# A nanobody against Endonuclease III

The target is Endonuclease III from Methanobacteriaceae, possibly a single domain of it: MPKNRLKGTYCLIIQLKSQQNIKIGRLGEIDFKRGYYVYVGSALNSLKSRLERHLKDDKKLFWHVDYLLNNPDANVEDVVFAVSDEKWECSLAAHISKEGSEIHAFGCSDCKCPSHLFYFQDLEGSKRICLESFEKLGLKPLDLSDLERL

The starting nanobody, numbered sequentially along its chain: QVQLVESGGGLVQAGDSLRLSCAASGRTRIILTSAWFRQAPGKEREFVAAILKLRSNTYYADSVRGRFTISKDNAKNTVNLRMNSLKSEDTAIYYCAAAETILYLEAIEPGELDYWGQGTQVTVSS

Folding the sequences together gives this model.
């Protein structure tokens, strides 16, 4: 079954367990507060494989988010995603930015968005805005139980 | 890339508790699914319990649900199986297993696991 070939847009909900200064590729050193970060990304070939790659903390550093997730205090706490052939990254980020604190220029070298990474103080707020943002765009938000079935 | 070593097996009486540990070494950060299987003499290897890296979601075989608890200790890179209220039918070789993918825990099959331990014997006498 070619379940690994679905395209889509996703949110990673990342917990950072302590304040950290992290070098993020060419963005340089960024001070990250303890708390939760929502990262917006897309998978153009395999949504499941892309999400699994982010969950594996032993990988080559390629995207900005890889540098954040490589930190021992960073952990992917949850995922929310939608299956779609269309590009929703910037629209999703724009909606999330209404509630989250933006990490400037993070993850947006391929677009004109100000950022694809947003800070939140708690997990429930970060997950709620992810779900609401997909729904506002007319997309069906999916979660871990759906990822298991892919 | 990943080596798994089980420990904690032994001979116990029915009604006793026992704690199995699975120590992982090597590239352990690529593990997304961990599971325990068991094999009694003359039977096929059967699923016992599983746990995902993401949110630590768990699933249990019907025969052990409510008696066994799977958990992770990330600091020690171990996956543990606490077995309470042991019965003679729990007698088996217990195997730790792991996969680099997120598996559907309600339908997990041995062939989907990438890494296996050598097993630890649990014998429950009544």
């Amino acid at each position: 079954m070619p379940k690994n070939r679905l395209k889509g847009t996703y949110c990673l909900i990342i917990q950072l367990k302590s304040q950290q200064n992290i070098k993020i590729g060419r963005l340089g050193e960024i001070d990250f507060k303890r708390g939760y970060y929502v990262y917006v990304g897309s998978a153009l070939n395999s949504l499941k494989s892309r999400l699994e790659r982010h969950l594996k903390d032993d990988k080559k550093l390629f995207w900005h988010v890889d540098y954040l997730l490589n930190n021992p205090d960073a952990n992917v706490e949850d995922v929310v995603f939608a299956v779609s052939d269309e590009k929703w990254e910037c629209s999703l980020a724009a909606h999330i930015s209404k509630e989250g604190s933006e990490i400037h220029a993070f993850g947006c070298s391929d677009c004109k968005c100000p950022s694809h990474l947003f800070y939140f103080q708690d997990l429930e707020g970060s997950k709620r805005i992810c779900l609401e943002s997909f729904e506002k765009l007319g997309l069906k938000p999916l979660d871990l139980s759906d990822l298991e079935r892919l | 890339q990943v080596q798994l070593v089980e420990s904690g097996g032994g001979l116990v009486q029915a009604g006793d508790s026992l704690r199995l540990s699975c120590a992982a070494s090597g590239r352990t950060r690529i593990i997304l699914t961990s599971a325990w299987f068991r094999q009694a003499p003359g039977k096929e290897r059967e699923f016992v319990a599983a746990i995902l890296k993401l949110r630590s979601n768990t699933y249990y075989a019907d025969s052990v649900r409510g008696r066994f608890t799977i958990s992770k200790d990330n600091a020690k890179n171990t996956v543990n199986l606490r077995m309470n209220s042991l019965k003679s039918e729990d007698t088996a070789i217990y195997y730790c297993a792991a996969a680099e993918t997120i598996l559907y825990l309600e339908a997990i099959e041995p062939g989907e696991l990438d890494y296996w331990g050598q097993g630890t014997q649990v014998t429950v006498s009544s």

All structures and binding changes here are computed predictions, not measurements.

## CDR2 and the interface edges

What does L52I do to binding?

Prediction: Greatly reduced binding. In CDR2 of the starting nanobody, the initial parent sequence, Leu52 rests against target Leu144 and Glu148. The mutant yields no reliable complex. Isoleucine is equally hydrophobic but branches nearer the backbone, so the trouble may be shape.

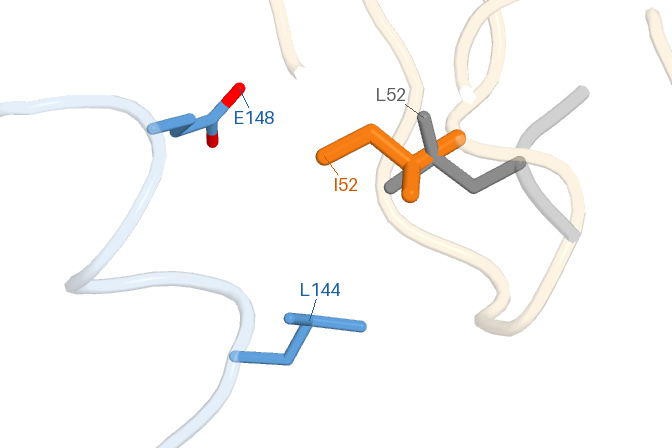
L52I beside target Leu144 and Glu148, with the old side chain gray, the new one orange and target residues blue. Throughout, dashed lines are the polar contacts of just the one model drawn; the text follows the consensus of the predictions, so the two can differ.

Tighter or looser binding after R29S/N57S/Y104N?

Prediction: Looser. In CDR1, Ser29 still touches target Asp57 but lacks arginine's salt bridge. In CDR2, Ser57 only grazes target Leu144, where asparagine packed. In CDR3, Asn104 gives up tyrosine's hydrogen bond to target Arg149 and most of its packing. The shorter side chains all lose contact, but their effects cannot be separated. The parent sequence stays.

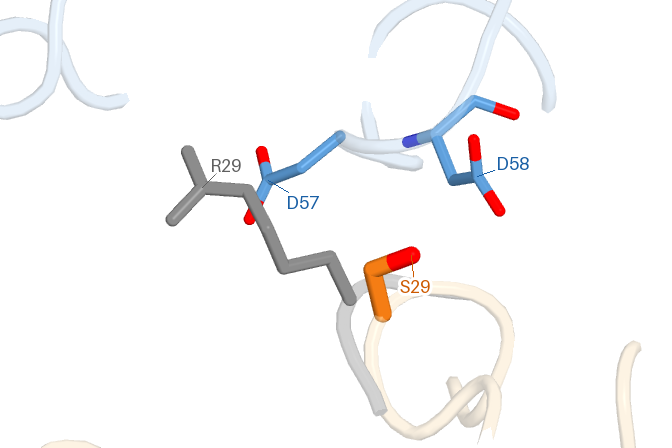
R29S beside target Asp57 and Asp58.

True or false: L105Q would outperform the parent sequence in binding the target.

Prediction: False, it would fall far short. Binder Leu105 in CDR3 only brushes target Glu148, yet with glutamine no convincing complex forms. So slight a contact does not explain the loss; perhaps the hydrophobic leucine supports the loop's own shape.

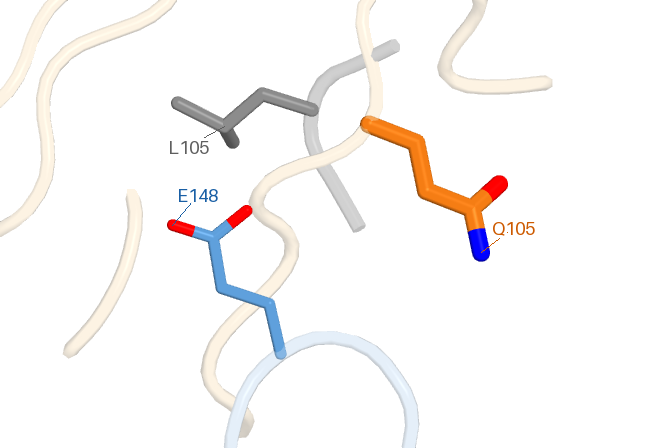
L105Q laid onto the parent's pose, near target Glu148.

Is R29G/Y104D/I108L expected to keep, gain or lose binding?

Prediction: Likely to gain binding. Binder Gly29 trades arginine's salt bridge with target Asp57 for a hydrogen bond between their backbones. Binder Asp104 forms a salt bridge with target Arg149, replacing tyrosine's hydrogen bond with a charge pair. Position 108 has no lasting target contact before or after.

Elsewhere, binder Thr101 gains hydrogen bonds to target Lys48 and Glu52, and binder Arg55 moves its salt bridge from target Asp78 to Glu77. No single substitution can take the credit. This mutant becomes the parent sequence.

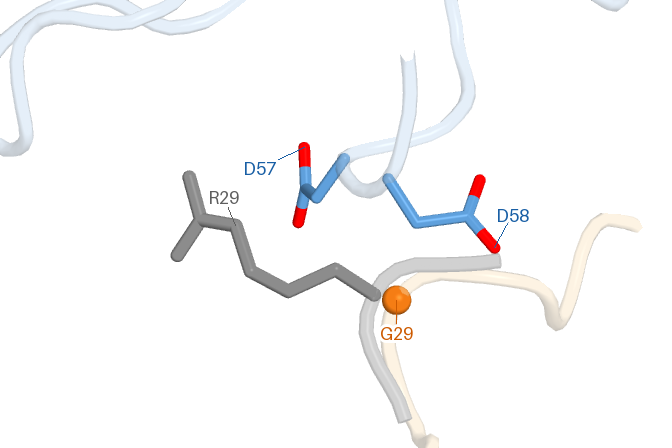
R29G beside target Asp57 and Asp58.

## The hydrophobic contacts

Is this binder improved by L32D/L54H/I102V?

Prediction: It appears not; binding worsens sharply, and no reliable complex forms. In the parent, CDR1 Leu32 lies against target Glu52, Leu55 and Lys56. CDR2 Leu54 covers target Val76, Asp78, Val79 and Leu144, while CDR3 Ile102 meets target Glu52, Leu144 and Leu147. Making these hydrophobic side chains charged, polar and smaller, respectively, probably undermines the packing, though their shares are unknown.

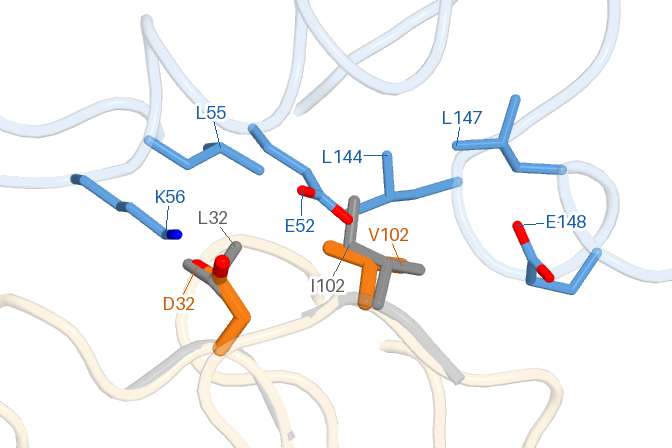
I102V and L32D laid onto the parent's pose, near target Glu52, Leu55, Lys56, Leu144 and Leu147.

## Charges at the rim

Is E106R worse at binding than the parent sequence?

Prediction: No, it is about equivalent. Binder Glu106 in CDR3 forms a salt bridge with target Arg149, whereas arginine sets two positive charges side by side. Meanwhile, binder Arg55 returns to target Asp78 and binder Leu52 regains target Glu148. These shifts may compensate, or the bridge may contribute little. The parent keeps Glu106.

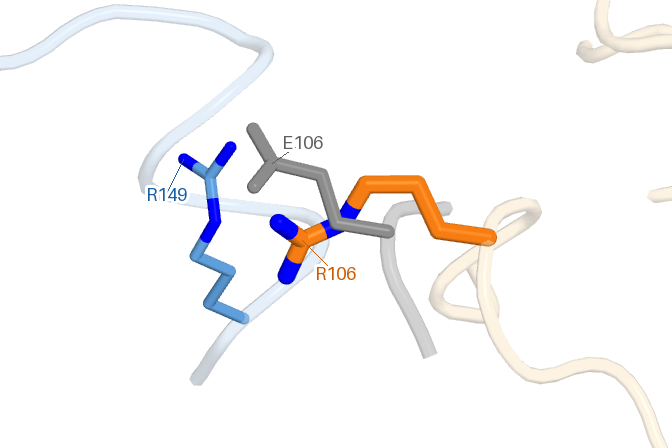
E106R beside target Arg149.

How does R27H affect binding?

Prediction: Essentially unaltered binding. Binder Arg27 in CDR1 pairs with target Asp58, while the shorter, mostly neutral histidine makes no lasting contact. This salt bridge seems dispensable, perhaps because water competes for both charges. The parent keeps Arg27.

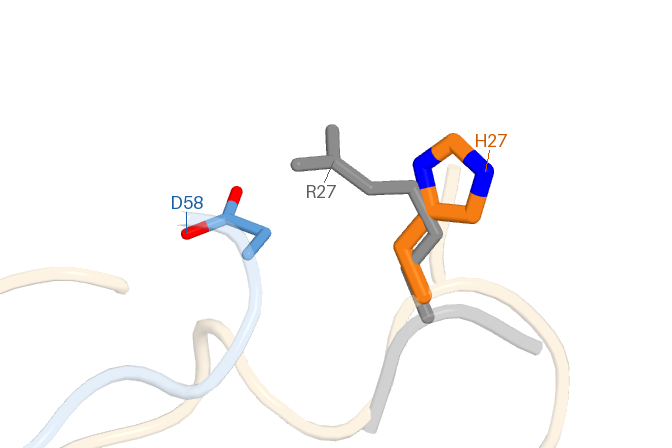
R27H beside target Asp58.

## The CDR2 tip and neighboring loops

Tighter or looser binding after L54I?

Prediction: Tighter. Binder Leu54 contacts target Val76, Asp78, Val79 and Leu144. Isoleucine leaves the two valines, keeps the other contacts and adds target Leu55 and Glu77. Next door, binder Arg55 now packs against target Glu77 and Asp78, though its salt bridge to Glu77 goes. The different branching may seat CDR2 more snugly while keeping it hydrophobic. This mutant becomes the parent sequence.

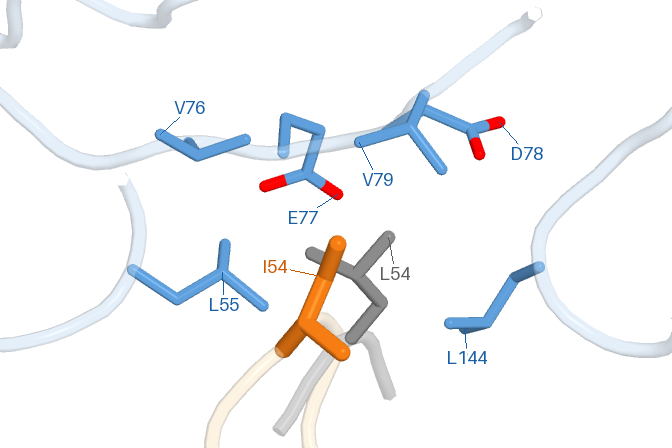
L54I among target Leu55, Val76, Glu77, Asp78, Val79 and Leu144.

True or false: L32D/I102A/D104E would outperform the parent sequence.

Prediction: False, it would bind far worse, with no dependable pose. Binder Leu32 and Ile102 both pack against target Leu55. Alanine removes much of that hydrophobic bulk, and aspartate would put a negative charge near target Glu52. Binder Asp104 now shares a backbone hydrogen bond with target Glu148, and glutamate would retain the like charge beside it. Lost packing is a plausible but unisolated cause.

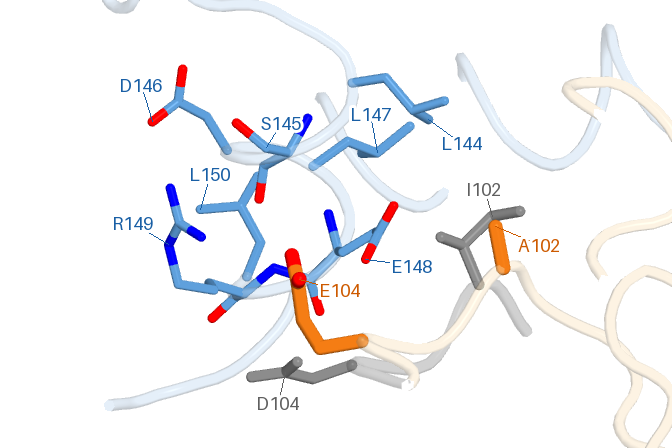
I102A and D104E laid onto the parent's pose, near target Leu144, Leu147, Glu148 and Arg149.

Should G29D/I54L/L103S keep, gain or lose binding?

Prediction: Likely to lose a great deal, as no credible complex emerges. Binder Gly29 bonds to the backbone of target Asp57, where another aspartate could be repelled. Binder Leu103, which skims target Glu148, becomes small and polar. Leucine at binder position 54 undoes the earlier gain, but previous parents docked with it, so it is unlikely to be the whole cause.

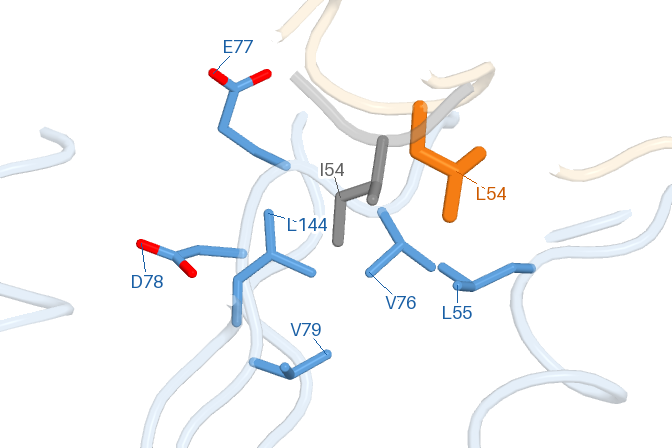
I54L laid onto the parent's pose, among target Leu55, Val76, Glu77, Asp78, Val79 and Leu144.

Is this binder improved by K53L?

Prediction: It appears not; binding becomes much worse. Binder Lys53 in CDR2 donates a hydrogen bond to the backbone of target Leu55 and forms a salt bridge with target Asp57. Leucine can do neither and loses steady contact. Binder Ile54 and Arg55 also shed packing, suggesting that the lysine anchors the whole loop tip.

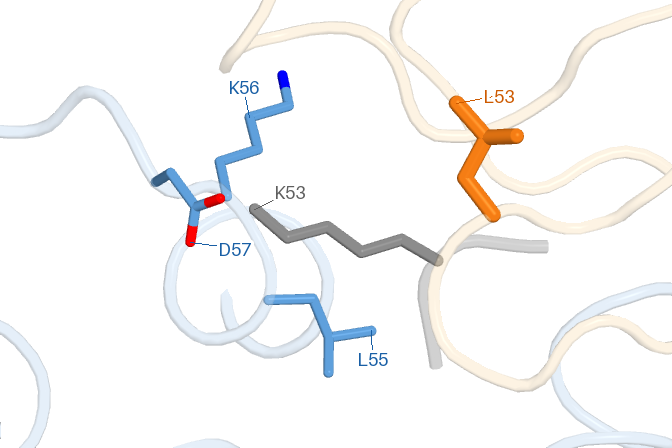
K53L beside target Leu55, Lys56 and Asp57.

Is R55K/E100W/T101D worse at binding than the parent sequence?

Prediction: Yes, far worse, with no trustworthy pose. Binder Arg55 packs along target Glu77, Asp78 and Leu144 and pairs with Asp78; lysine keeps the charge but lacks the broad, flat tip. Binder Glu100 makes a backbone hydrogen bond with target Lys56, which bulky tryptophan might disturb. Aspartate in place of binder Thr101 would face the negative target Glu52. Any of these could contribute.

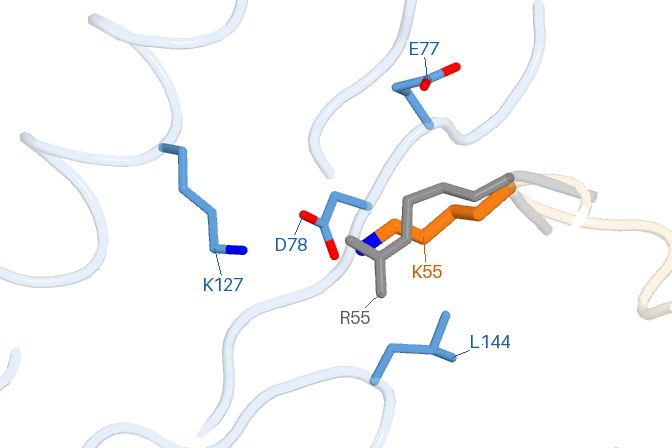
R55K laid onto the parent's pose, near target Glu77, Asp78, Lys127 and Leu144.

## CDR3 and the target helices

What is the binding consequence of L105F?

Prediction: Reduced binding. Phenylalanine loses the faint contact that binder Leu105 has with target Glu148, and a new hydrogen bond from binder Tyr59 to that glutamate does not make up the difference. The contacts explain little. Since glutamine also fares poorly here, the loop may need both leucine's shape and its hydrophobicity.

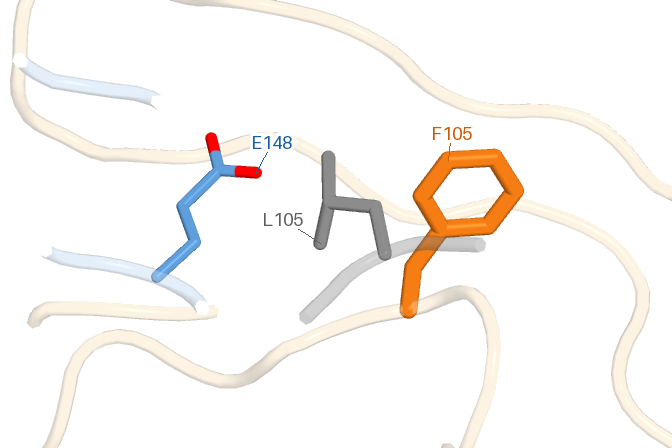
L105F near target Glu148.

Tighter or looser binding after N57I/I102L/L103F?

Prediction: Much looser. Binder Ile102 makes backbone hydrogen bonds with target Lys48 and Glu52 and packs against target Leu55 and Glu148. Leucine keeps only the links to Glu52 and Leu55. Binder positions 57 and 103 remain in marginal contact, near target Leu144 and Glu148 respectively. CDR3 seems less well seated, though any of the substitutions could be responsible.

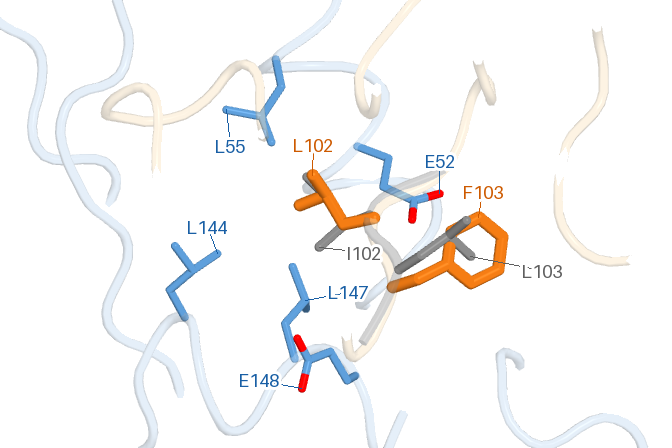
I102L and L103F near target Glu52, Leu55, Leu144, Leu147 and Glu148.

True or false: L32W/I54L/I102L would outperform the parent sequence.

Prediction: False, it would do far worse, and no reliable pose is found. All three parent residues touch target Leu55. Tryptophan may crowd the space that binder Leu32 fills, while the two leucines change the branching on this same patch. Hydrophobicity alone appears insufficient.

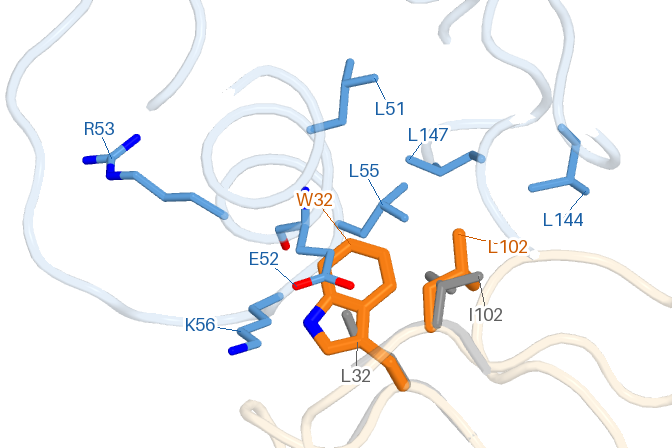
I102L and L32W laid onto the parent's pose, near target Glu52, Leu55, Lys56, Leu144 and Leu147.

Is L103F expected to keep, gain or lose binding?

Prediction: Likely to lose much of it. Leucine and phenylalanine both merely graze target Glu148. However, neighboring binder Ile102 loses its packing on target Leu55, even as binder Asp104 gains a salt bridge with target Arg149. The ring may shift the loop. This substitution could therefore be enough to explain the loss in N57I/I102L/L103F.

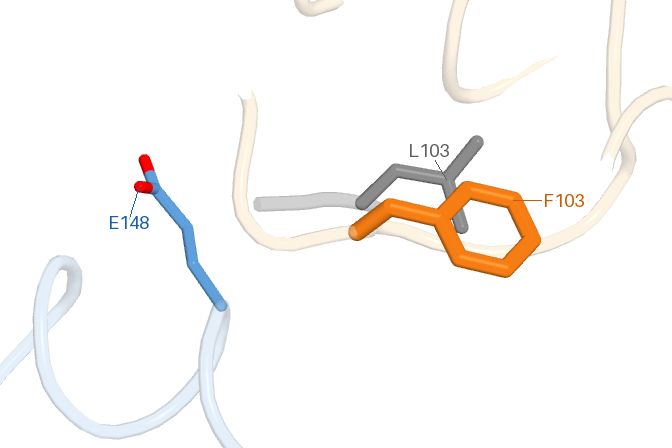
L103F near target Glu148.

Is this binder improved by G29A/L32F/I102V?

Prediction: It appears not; binding drops steeply, with no convincing complex. Alanine may restrict the backbone shape that lets binder Gly29 bond to target Asp57. Phenylalanine enlarges binder Leu32 and valine trims binder Ile102, both of which lie against target Leu55. The changes look conservative, but their separate costs are unknown.

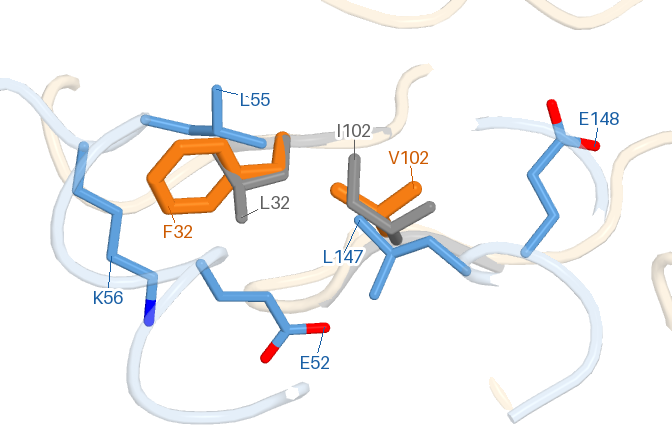
I102V and L32F laid onto the parent's pose, near target Glu52, Leu55, Lys56, Leu147 and Glu148.

## What the target wants

The best design carries R29G/L54I/Y104D/I108L and is predicted to bind far better than the starting nanobody: QVQLVESGGGLVQAGDSLRLSCAASGRTGIILTSAWFRQAPGKEREFVAAILKIRSNTYYADSVRGRFTISKDNAKNTVNLRMNSLKSEDTAIYYCAAAETILDLEALEPGELDYWGQGTQVTVSS

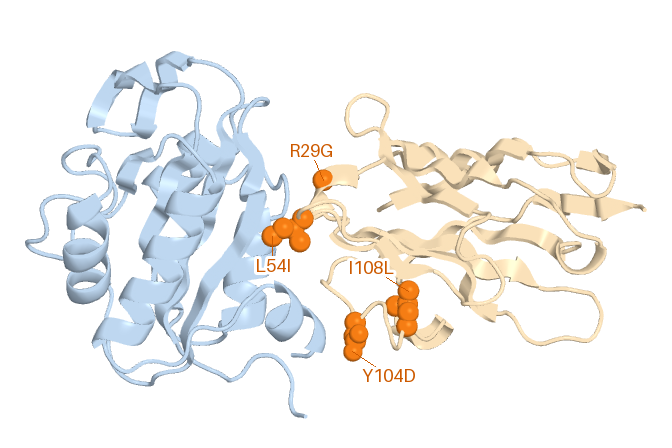
The final complex, with the target pale blue, the binder pale orange and side chains that differ from the start as orange spheres.

The predictions favor closely fitting hydrophobic side chains around target Leu55, supplied by binder Leu32, Ile54 and Ile102. Isoleucine beats leucine at position 54, but the reverse holds at 52. Every mutant altering binder Leu32 or Ile102 fares badly, although always alongside other substitutions.

The acidic target surface appears to want binder Lys53 beside target Asp57, with binder Arg55 beside target Asp78 less directly supported. Binder Gly29 and Asp104 make backbone hydrogen bonds to target Asp57 and Glu148, but their benefit is seen only as a package with Leu108. The salt bridges at binder positions 27 and 106 look optional.

The predictions argue against replacing binder Lys53 with a hydrophobic residue, putting aromatic rings at binder positions 103 or 105, or making 105 polar. Leucine is favored at both positions, even though it scarcely meets the target.